User: A tryptophan sits on a loop in the site I want to bind, on a beta-lactamase family hydrolase from Methylobacteriaceae. How does my 88-residue minibinder meet it?

Target: MRPDQIETVWLTHLHADHAGGLLTGDGRARFANAELVLQEREAAYWSDAGARSRAPSAMGLFFDTAQAVLAAYAGRVRRVSGAAELAPGVSFLPLPGHTPGHAGVLIEDGPERLLIWGDILHSRLLQVPHPDWTVIWDADPAEAIATRRRIFDRAASEGLDIAGMHLASRGRVTREGAGYRWEVREGGGADEVSR

Starting binder: LRRLNYDLNIEDVPELSEEQKEKIKELVKEFEKKVNEIPDSEIEEALAELGEKVRDVLKDSPDAPVRIQFQLETEVGIYLHMSMPFGQ

Predicted structure:
């Protein structure tokens, strides 16, 4: 599929490692005809000068990239709130904490359910057994922990297939003792969904 | 080459015995040495083992607010930057 054939991109959040692929090397929109869809809270966070000032200075490039993305797609950014339906069988699921507007994309096709959960975790080996271990770059570490525990419980109870940027393959979460266990499935991680 | 920075703030935790503090310091020093001797693919497992050993040291002090923070940097940038709380 050619880049000019992409009509919609659903974004979990705007960190540079997830959103940097939306720009060409010279900073233009890679997908000339695409609409970006993301949470209102996410677009607001990266545009907020106060948020930038409070963040560690190392995050400056992340704010630069996020703002460059929003500028390159100006007029083609759809901001949604909450558990919005994006298409038949596709919805956002708010999963805040890593960023204020972080969201997963839940894809349901008949009996199959796949959650692309973005950056719920950064190390499967460390954070599935220890949901309270955080990366220091989480915007709200306490909220990130709470969201991680909540989505682990849901994924285990409902048998969701999981994908994400920091996962080498698809998998499932199951409960084990007082914590959780990862079960590997075939497939890869992804942060963006295009159609 | 790797560069490990860490913050271990146990001296200000009154719930810990001196024996517990010394054991935790030893475990972190062992990890620091190990991280310079193993391949990148083994670092997360080594850190998970450290976490289990520290949790065992603290099993009789469940309210102790112990936190270990690690930043591991490689030639290509930050590889791992985590906060590991052990108290409730």
């Amino acid at each position: 599929m050619r880049p000019d054939q992409i009509e919609t991109v659903w974004l979990t959040h705007l960190h540079a490692d997830h959103a940097g692929g939306l720009l060409t090397g010279d900073g233009r929109a890679r997908f000339a005809n695409a609409e970006l869809v993301l949470q209102e809270r996410e677009a607001a966070y990266w545009s907020d000068a106060g948020a930038r000032s409070r963040a560690p200075s190392a995050m400056g490039l992340f704010f630069d990239t996020a703002q460059a993305v929003l500028a390159a797609y100006a007029g083609r950014v759809r901001r949604v709130s909450g558990a919005a339906e994006l298409a038949p069988g596709v919805s956002f699921l708010p999963l805040p904490g890593h960023t204020p507007g972080h969201a997963g994309v839940l894809i349901e096709d008949g009996p199959e359910r796949l959650l692309i959960w973005g950056d719920i975790l950064h190390s499967r080996l460390l954070q599935v057994p220890h949901p309270d271990w955080t990366v220091i770059w989480d915007a709200d570490p306490a909220e990130a922990i709470a969201t991680r525990r909540r989505i682990f419980d849901r994924a285990a109870s409902e048998g969701l297939d999981i994908a994400g940027m920091h996962l080498a393959s698809r998998g499932r979460v199951t409960r084990e003792g007082a914590g959780y266990r990862w079960e590997v499935r075939e497939g890869g991680g992804a942060d963006e969904v295009s159609r | 080459l790797r560069r490990l920075n860490y913050d271990l703030n146990i001296e200000d935790v009154p719930e810990l015995s001196e024996e517990q503090k010394e054991k935790i310091k030893e475990l972190v020093k062992e990890f620091e040495k190990k991280v310079n001797e193993i391949p990148d693919s083994e670092i997360e497992e080594a850190l998970a083992e450290l976490g289990e050993k520290v949790r065992d040291v603290l099993k009789d002090s469940p309210d102790a607010p112990v936190r270990i923070q690690f930043q591991l940097e490689t030639e290509v940038g930050i590889y791992l930057h985590m906060s590991m709380p052990f108290g409730q």

Advisor: Every structure and outcome here is a computed prediction, not a measurement. That tryptophan, the target's Trp133, touches binder residues Met82, Met84, Pro85 and Phe86. The binder's third strand pairs with the target backbone at Thr134 and Ile136, while its second helix meets the target's Ser123 and Leu126. All residues numbered above 88 belong to the target, and the others we discuss are the binder's.

User: The first step is arginine 55 to tyrosine, in the second helix. Arg55 only grazes the target's His130 and Trp133. Does binding get worse or better?

Advisor: Far better, by prediction, so this becomes the current lead. Tyr55 rests against His130, probably because a flat ring offers histidine a better surface than a flexible chain does. Elsewhere, Ile78 gains contact with Trp137, and His81 reaches Val135 and forms a hydrogen bond to the Ile136 backbone.

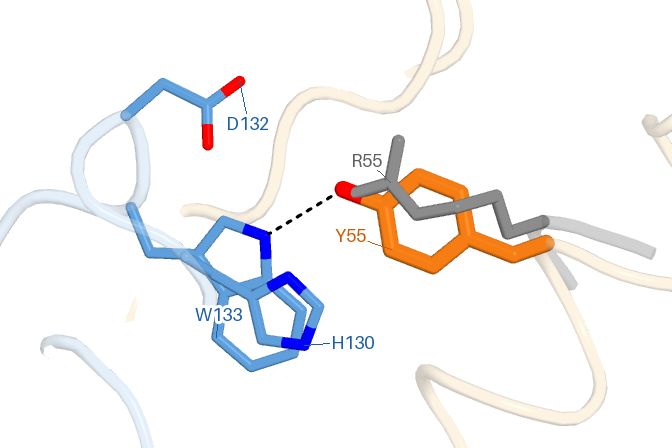
Arginine 55 to tyrosine, with the old side chain gray, the new one orange, and target residues His130, Asp132 and Trp133 blue. Here and below, any dashes link polar atoms that lie close in one sampled model; the discussion ignores those that don't recur across predictions.

User: Now take isoleucine 78 to proline, histidine 81 to phenylalanine and serine 83 to aspartate. Loop residue Ile78 touches Trp137. On the strand, His81 contacts Val135, Ile136 and Trp137, and Ser83 pairs with Thr134. Would this bind less well than the current lead?

Advisor: Yes, it is predicted to bind much less well. No reliable bound arrangement emerges, so contacts cannot tell us which mutation is responsible.

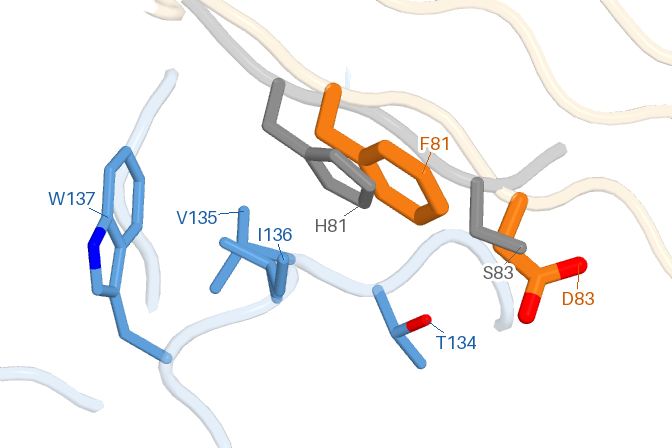
Histidine 81 to phenylalanine and serine 83 to aspartate, beside target residues Thr134 through Trp137.

User: What about glutamate 52 to aspartate, leucine 80 to methionine and serine 83 to aspartate? Glu52 in the helix and Leu80 on the strand lack consistent target contacts, while Ser83 has its backbone bond to Thr134. Weaker or stronger?

Advisor: Stronger in the prediction, and all three mutations carry forward. Asp83 keeps the backbone bond, Met80 brushes Leu126, and Asp52 still has no regular partner. The binder's Ala48 now meets Leu125. The helix may sit more snugly, but no single mutation can take the credit.

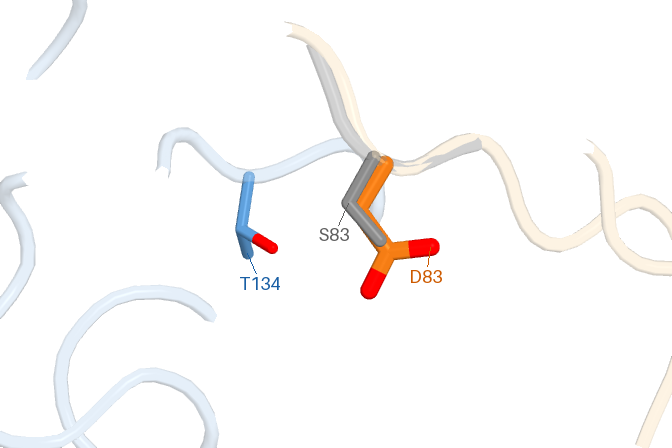
Serine 83 to aspartate, beside the target's Thr134.

User: Does combining glutamate 22 to lysine, isoleucine 78 to proline and histidine 81 to phenylalanine disrupt association? Glu22, in the first helix, makes no lasting contact. Ile78 now touches Ile136 and Trp137, as does His81.

Advisor: Yes, predicted association is badly disrupted, with no trustworthy placement of the binder. The mutations at 78 and 81 also appear in the earlier loss, which casts suspicion on them.

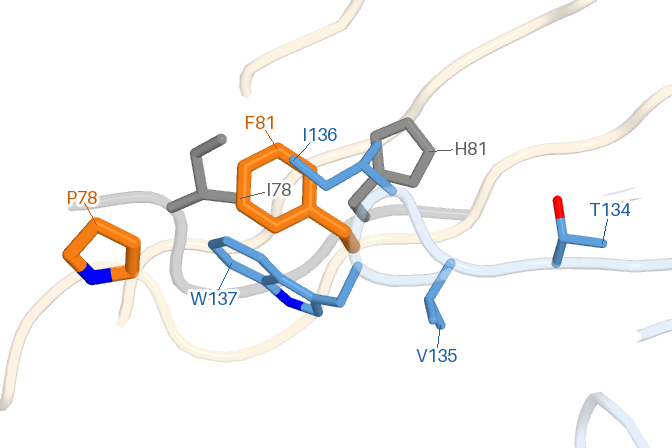
Histidine 81 to phenylalanine and isoleucine 78 to proline, near target residues Thr134 through Trp137.

User: I'm considering ordering glutamate 44 to tryptophan, glutamate 45 to serine and proline 85 to alanine. In the helix, Glu44 hydrogen-bonds to Ser123 and Glu45 skims Leu125. On the strand, Pro85 lies against Asp132 and Trp133. Better or worse?

Advisor: Worse; computed binding drops sharply, and the binder's position is uncertain. Losing the Ser123 bond or proline's rigid shape could matter, but this step doesn't separate them.

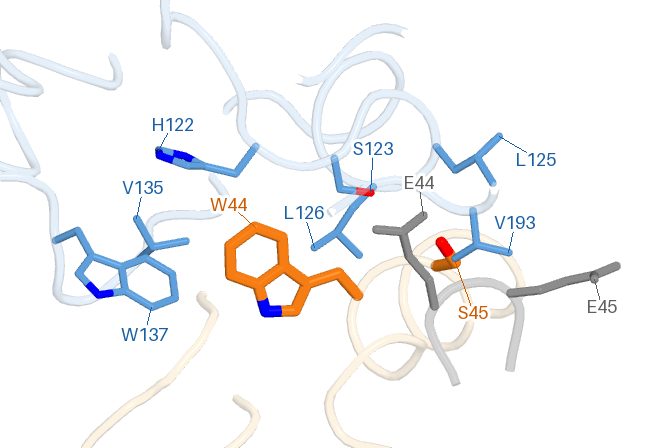
Glutamate 44 to tryptophan and glutamate 45 to serine, with target residues including Ser123, Leu125 and Leu126.

User: Next are glutamate 45 to aspartate, tyrosine 55 to asparagine and methionine 82 to phenylalanine. Glu45 grazes Leu125, Tyr55 meets His130, and Met82 nestles among Leu126, Gln127, Trp133 and Val135. Which way does binding go?

Advisor: It is expected to get far worse. Asp45 sits against Leu125, but Asn55 hardly reaches His130, Phe82 loses Trp133, and His81 loses Trp137. Thinner contact with these three target rings is a plausible cause.

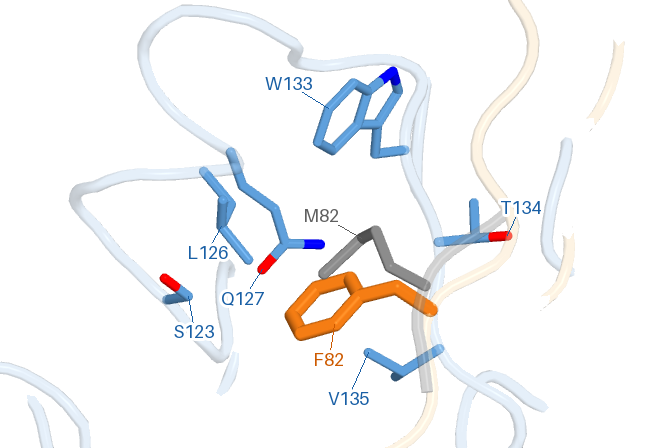
Methionine 82 to phenylalanine, with target residues including Leu126, Gln127, Trp133 and Val135.

User: Take histidine 81 to phenylalanine alone. His81 spans Val135 through Trp137 and hydrogen-bonds to the Ile136 backbone. Would the variant bind less well?

Advisor: Yes, far less well as modelled. Phe81 keeps only its packing against Ile136. Its ring has no nitrogen for hydrogen bonding, which suggests that histidine's polarity helps seat it along this loop. This mutation could by itself account for both earlier losses that include it.

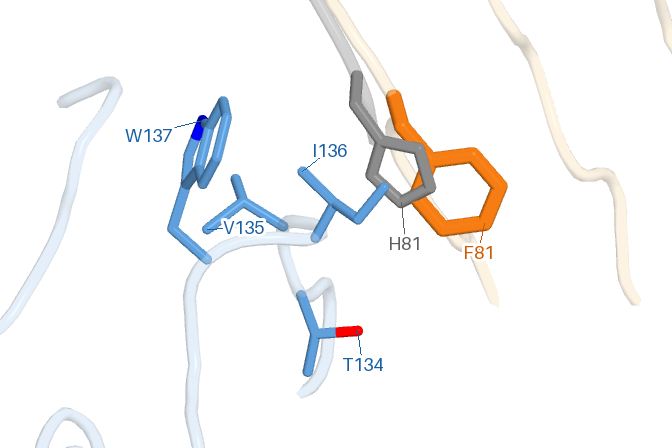
Histidine 81 to phenylalanine, beside target residues Thr134 through Trp137.

User: Is binding weaker or stronger with isoleucine 78 to valine? Ile78 leans on Ile136 and Trp137.

Advisor: Probably neither; the predictions are roughly equal, and the current lead stays. Val78, one carbon smaller, touches only Trp137, so the Ile136 contact seems dispensable here.

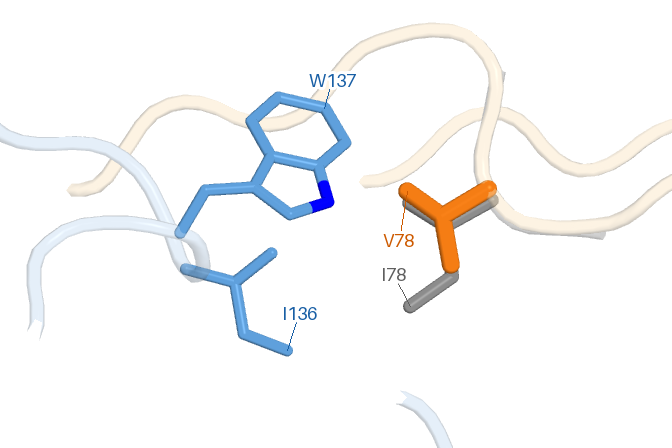
Isoleucine 78 to valine, beside the target's Ile136 and Trp137.

User: Do tyrosine 55 to arginine, isoleucine 78 to proline and histidine 81 to valine disrupt association? Tyr55 covers His130, and the other two share Ile136 and Trp137.

Advisor: Yes, severely, according to the prediction. Arg55 hydrogen-bonds to His130, but Pro78 has no stable contact, Val81 touches only Ile136, and Met82 loses Gln127. The new bond apparently cannot make up for the lost packing and His81's bond.

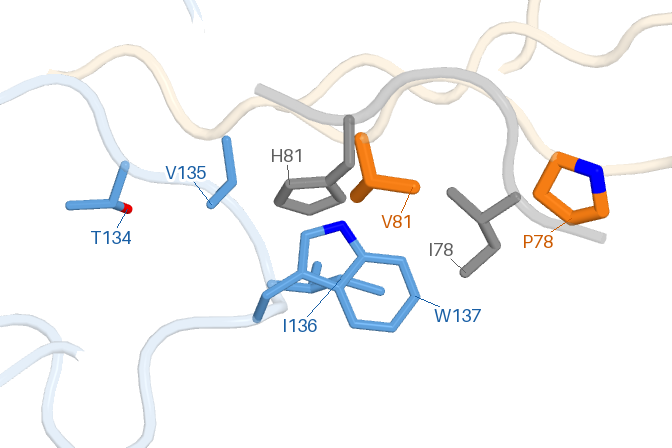
Histidine 81 to valine and isoleucine 78 to proline, near target residues Thr134 through Trp137.

User: Would arginine 2 to lysine give me a better or worse binder to order? Arg2 lies in a loop with no regular target contact.

Advisor: Neither; predicted binding is about the same, so Arg2 stays. Lys2 doesn't engage the target either, and keeping the positive charge presumably changes little.

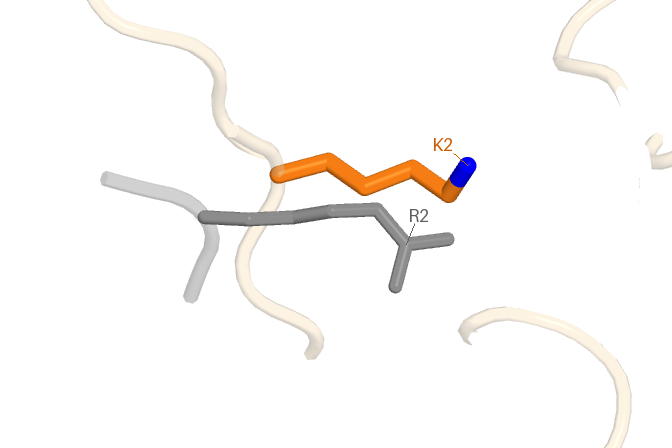
Arginine 2 to lysine, with no target residue near enough to draw.

User: Consider glutamate 44 to proline, glutamate 45 to isoleucine and methionine 84 to glutamine. Glu44 bonds to Ser123, Glu45 brushes Leu125, and strand residue Met84 lies against Trp133. Does binding worsen or improve?

Advisor: It worsens greatly in the prediction, leaving no dependable structure of the complex. Proline may distort the helix, and polar glutamine may suit tryptophan poorly, though neither effect is isolated.

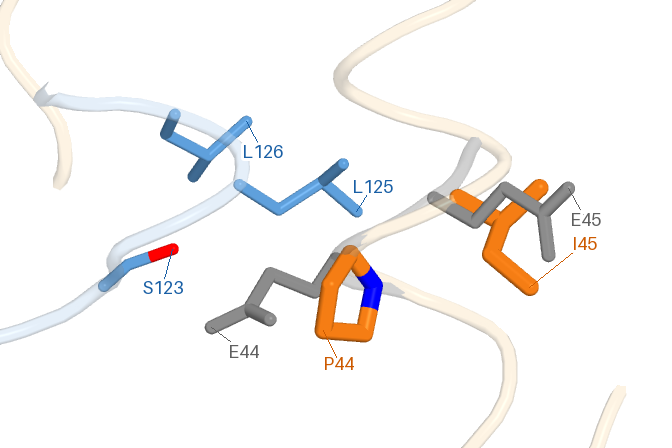
Glutamate 44 to proline and glutamate 45 to isoleucine, laid onto the earlier design's pose beside the target's Ser123, Leu125 and Leu126.

User: Would methionine 84 to leucine, at that Trp133 contact, bind less well than the current lead?

Advisor: Yes, modelled binding is weaker. Leu84 still meets Trp133, and His81 gains backbone pairing with Ile136. However, Ala48 loses Leu125, Ile78 loses Trp137, and His81 loses Val135. Branched leucine may shift the binder where flexible methionine adapts.

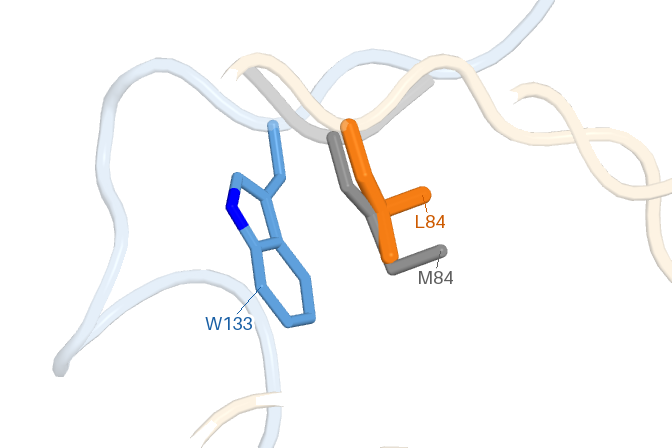
Methionine 84 to leucine, beside the target's Trp133.

User: And glutamate 45 to tyrosine, where Glu45 just reaches Leu125? Weaker or stronger?

Advisor: Roughly equal by prediction, so it isn't adopted. Tyr45 makes fuller contact with Leu125, but the contacts don't explain why that brings no gain.

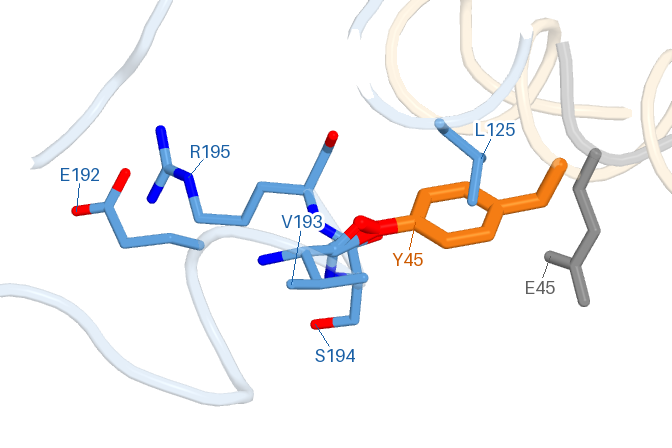
Glutamate 45 to tyrosine, with the target's Leu125 and Glu192 through Arg195.

User: Is association disrupted by glutamate 44 to aspartate, aspartate 83 to asparagine and methionine 84 to arginine? The old residues contact Ser123, Thr134 and Trp133, respectively.

Advisor: Yes, computed association falls steeply, and no convincing binding geometry appears. The shorter Asp44 might miss Ser123, or charged Arg84 might fit poorly at Trp133, but both are conjecture.

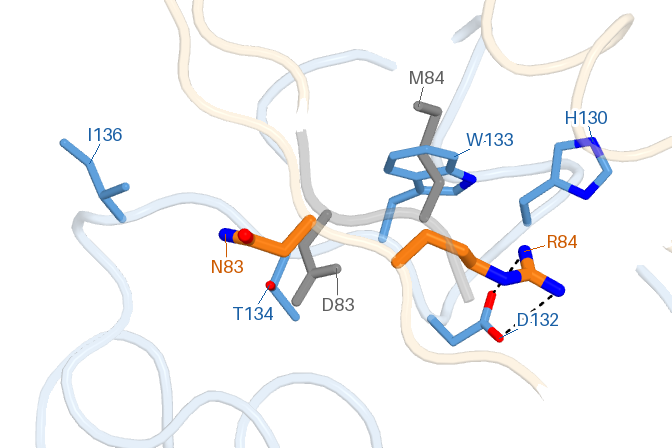
Aspartate 83 to asparagine and methionine 84 to arginine, with target residues including Asp132, Trp133 and Thr134.

User: I could order tyrosine 55 to arginine, isoleucine 78 to proline and methionine 82 to phenylalanine. Tyr55 touches His130, Ile78 touches Ile136 and Trp137, and Met82 bridges Leu126, Gln127, Trp133 and Val135. Better or worse?

Advisor: Much worse; expected binding drops. Arg55 bonds to His130, but Pro78 disengages and Phe82 misses Trp133. Ala48 also loses Leu125, while His81 loses Val135 and its bond to Ile136. The damage probably reflects loosening across the interface.

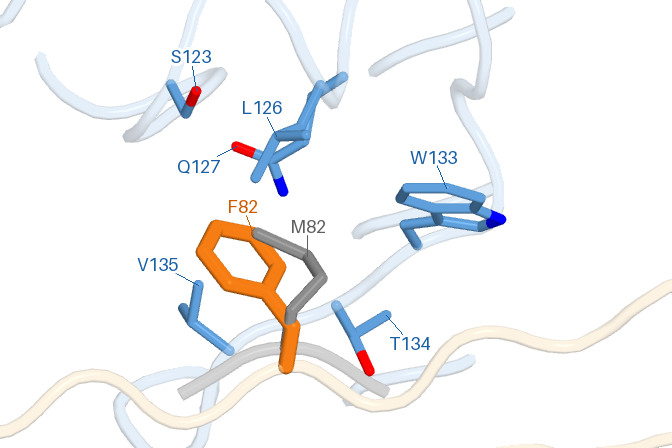
Methionine 82 to phenylalanine, near target residues including Leu126, Gln127 and Trp133.

User: Which design is best overall?

Advisor: The one carrying arginine 55 to tyrosine, glutamate 52 to aspartate, leucine 80 to methionine and serine 83 to aspartate. It is predicted to bind far better than the starting design, with a confidently modelled interface.

Final binder: LRRLNYDLNIEDVPELSEEQKEKIKELVKEFEKKVNEIPDSEIEEALAELGDKVYDVLKDSPDAPVRIQFQLETEVGIYMHMDMPFGQ

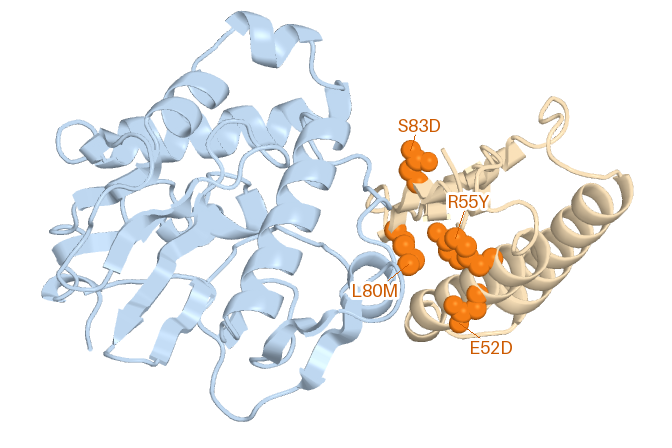
The whole final complex, with the target pale blue, the binder pale orange, and side chains that differ from the start as orange spheres.

User: So what does this target want from a binder?

Advisor: The predictions favor a strand running along the target's loop from Asp132 to Trp137, with a helix covering Ser123, Leu125, Leu126 and His130. Single mutations give the clearest preferences: an aromatic tyrosine at binder position 55, a hydrogen-bonding histidine at 81, and a flexible methionine at 84. Position 78 accepts isoleucine or valine, and position 83 bonds through its backbone with either serine or aspartate.

Glu44's hydrogen bond and the nonpolar contacts of Met82 and Pro85 also look worth keeping, though those residues change only in combinations. The predictions argue against phenylalanine at 81 and leucine at 84 and, less directly, against proline at 44 or 78, phenylalanine at 82, and polar or charged side chains at 84.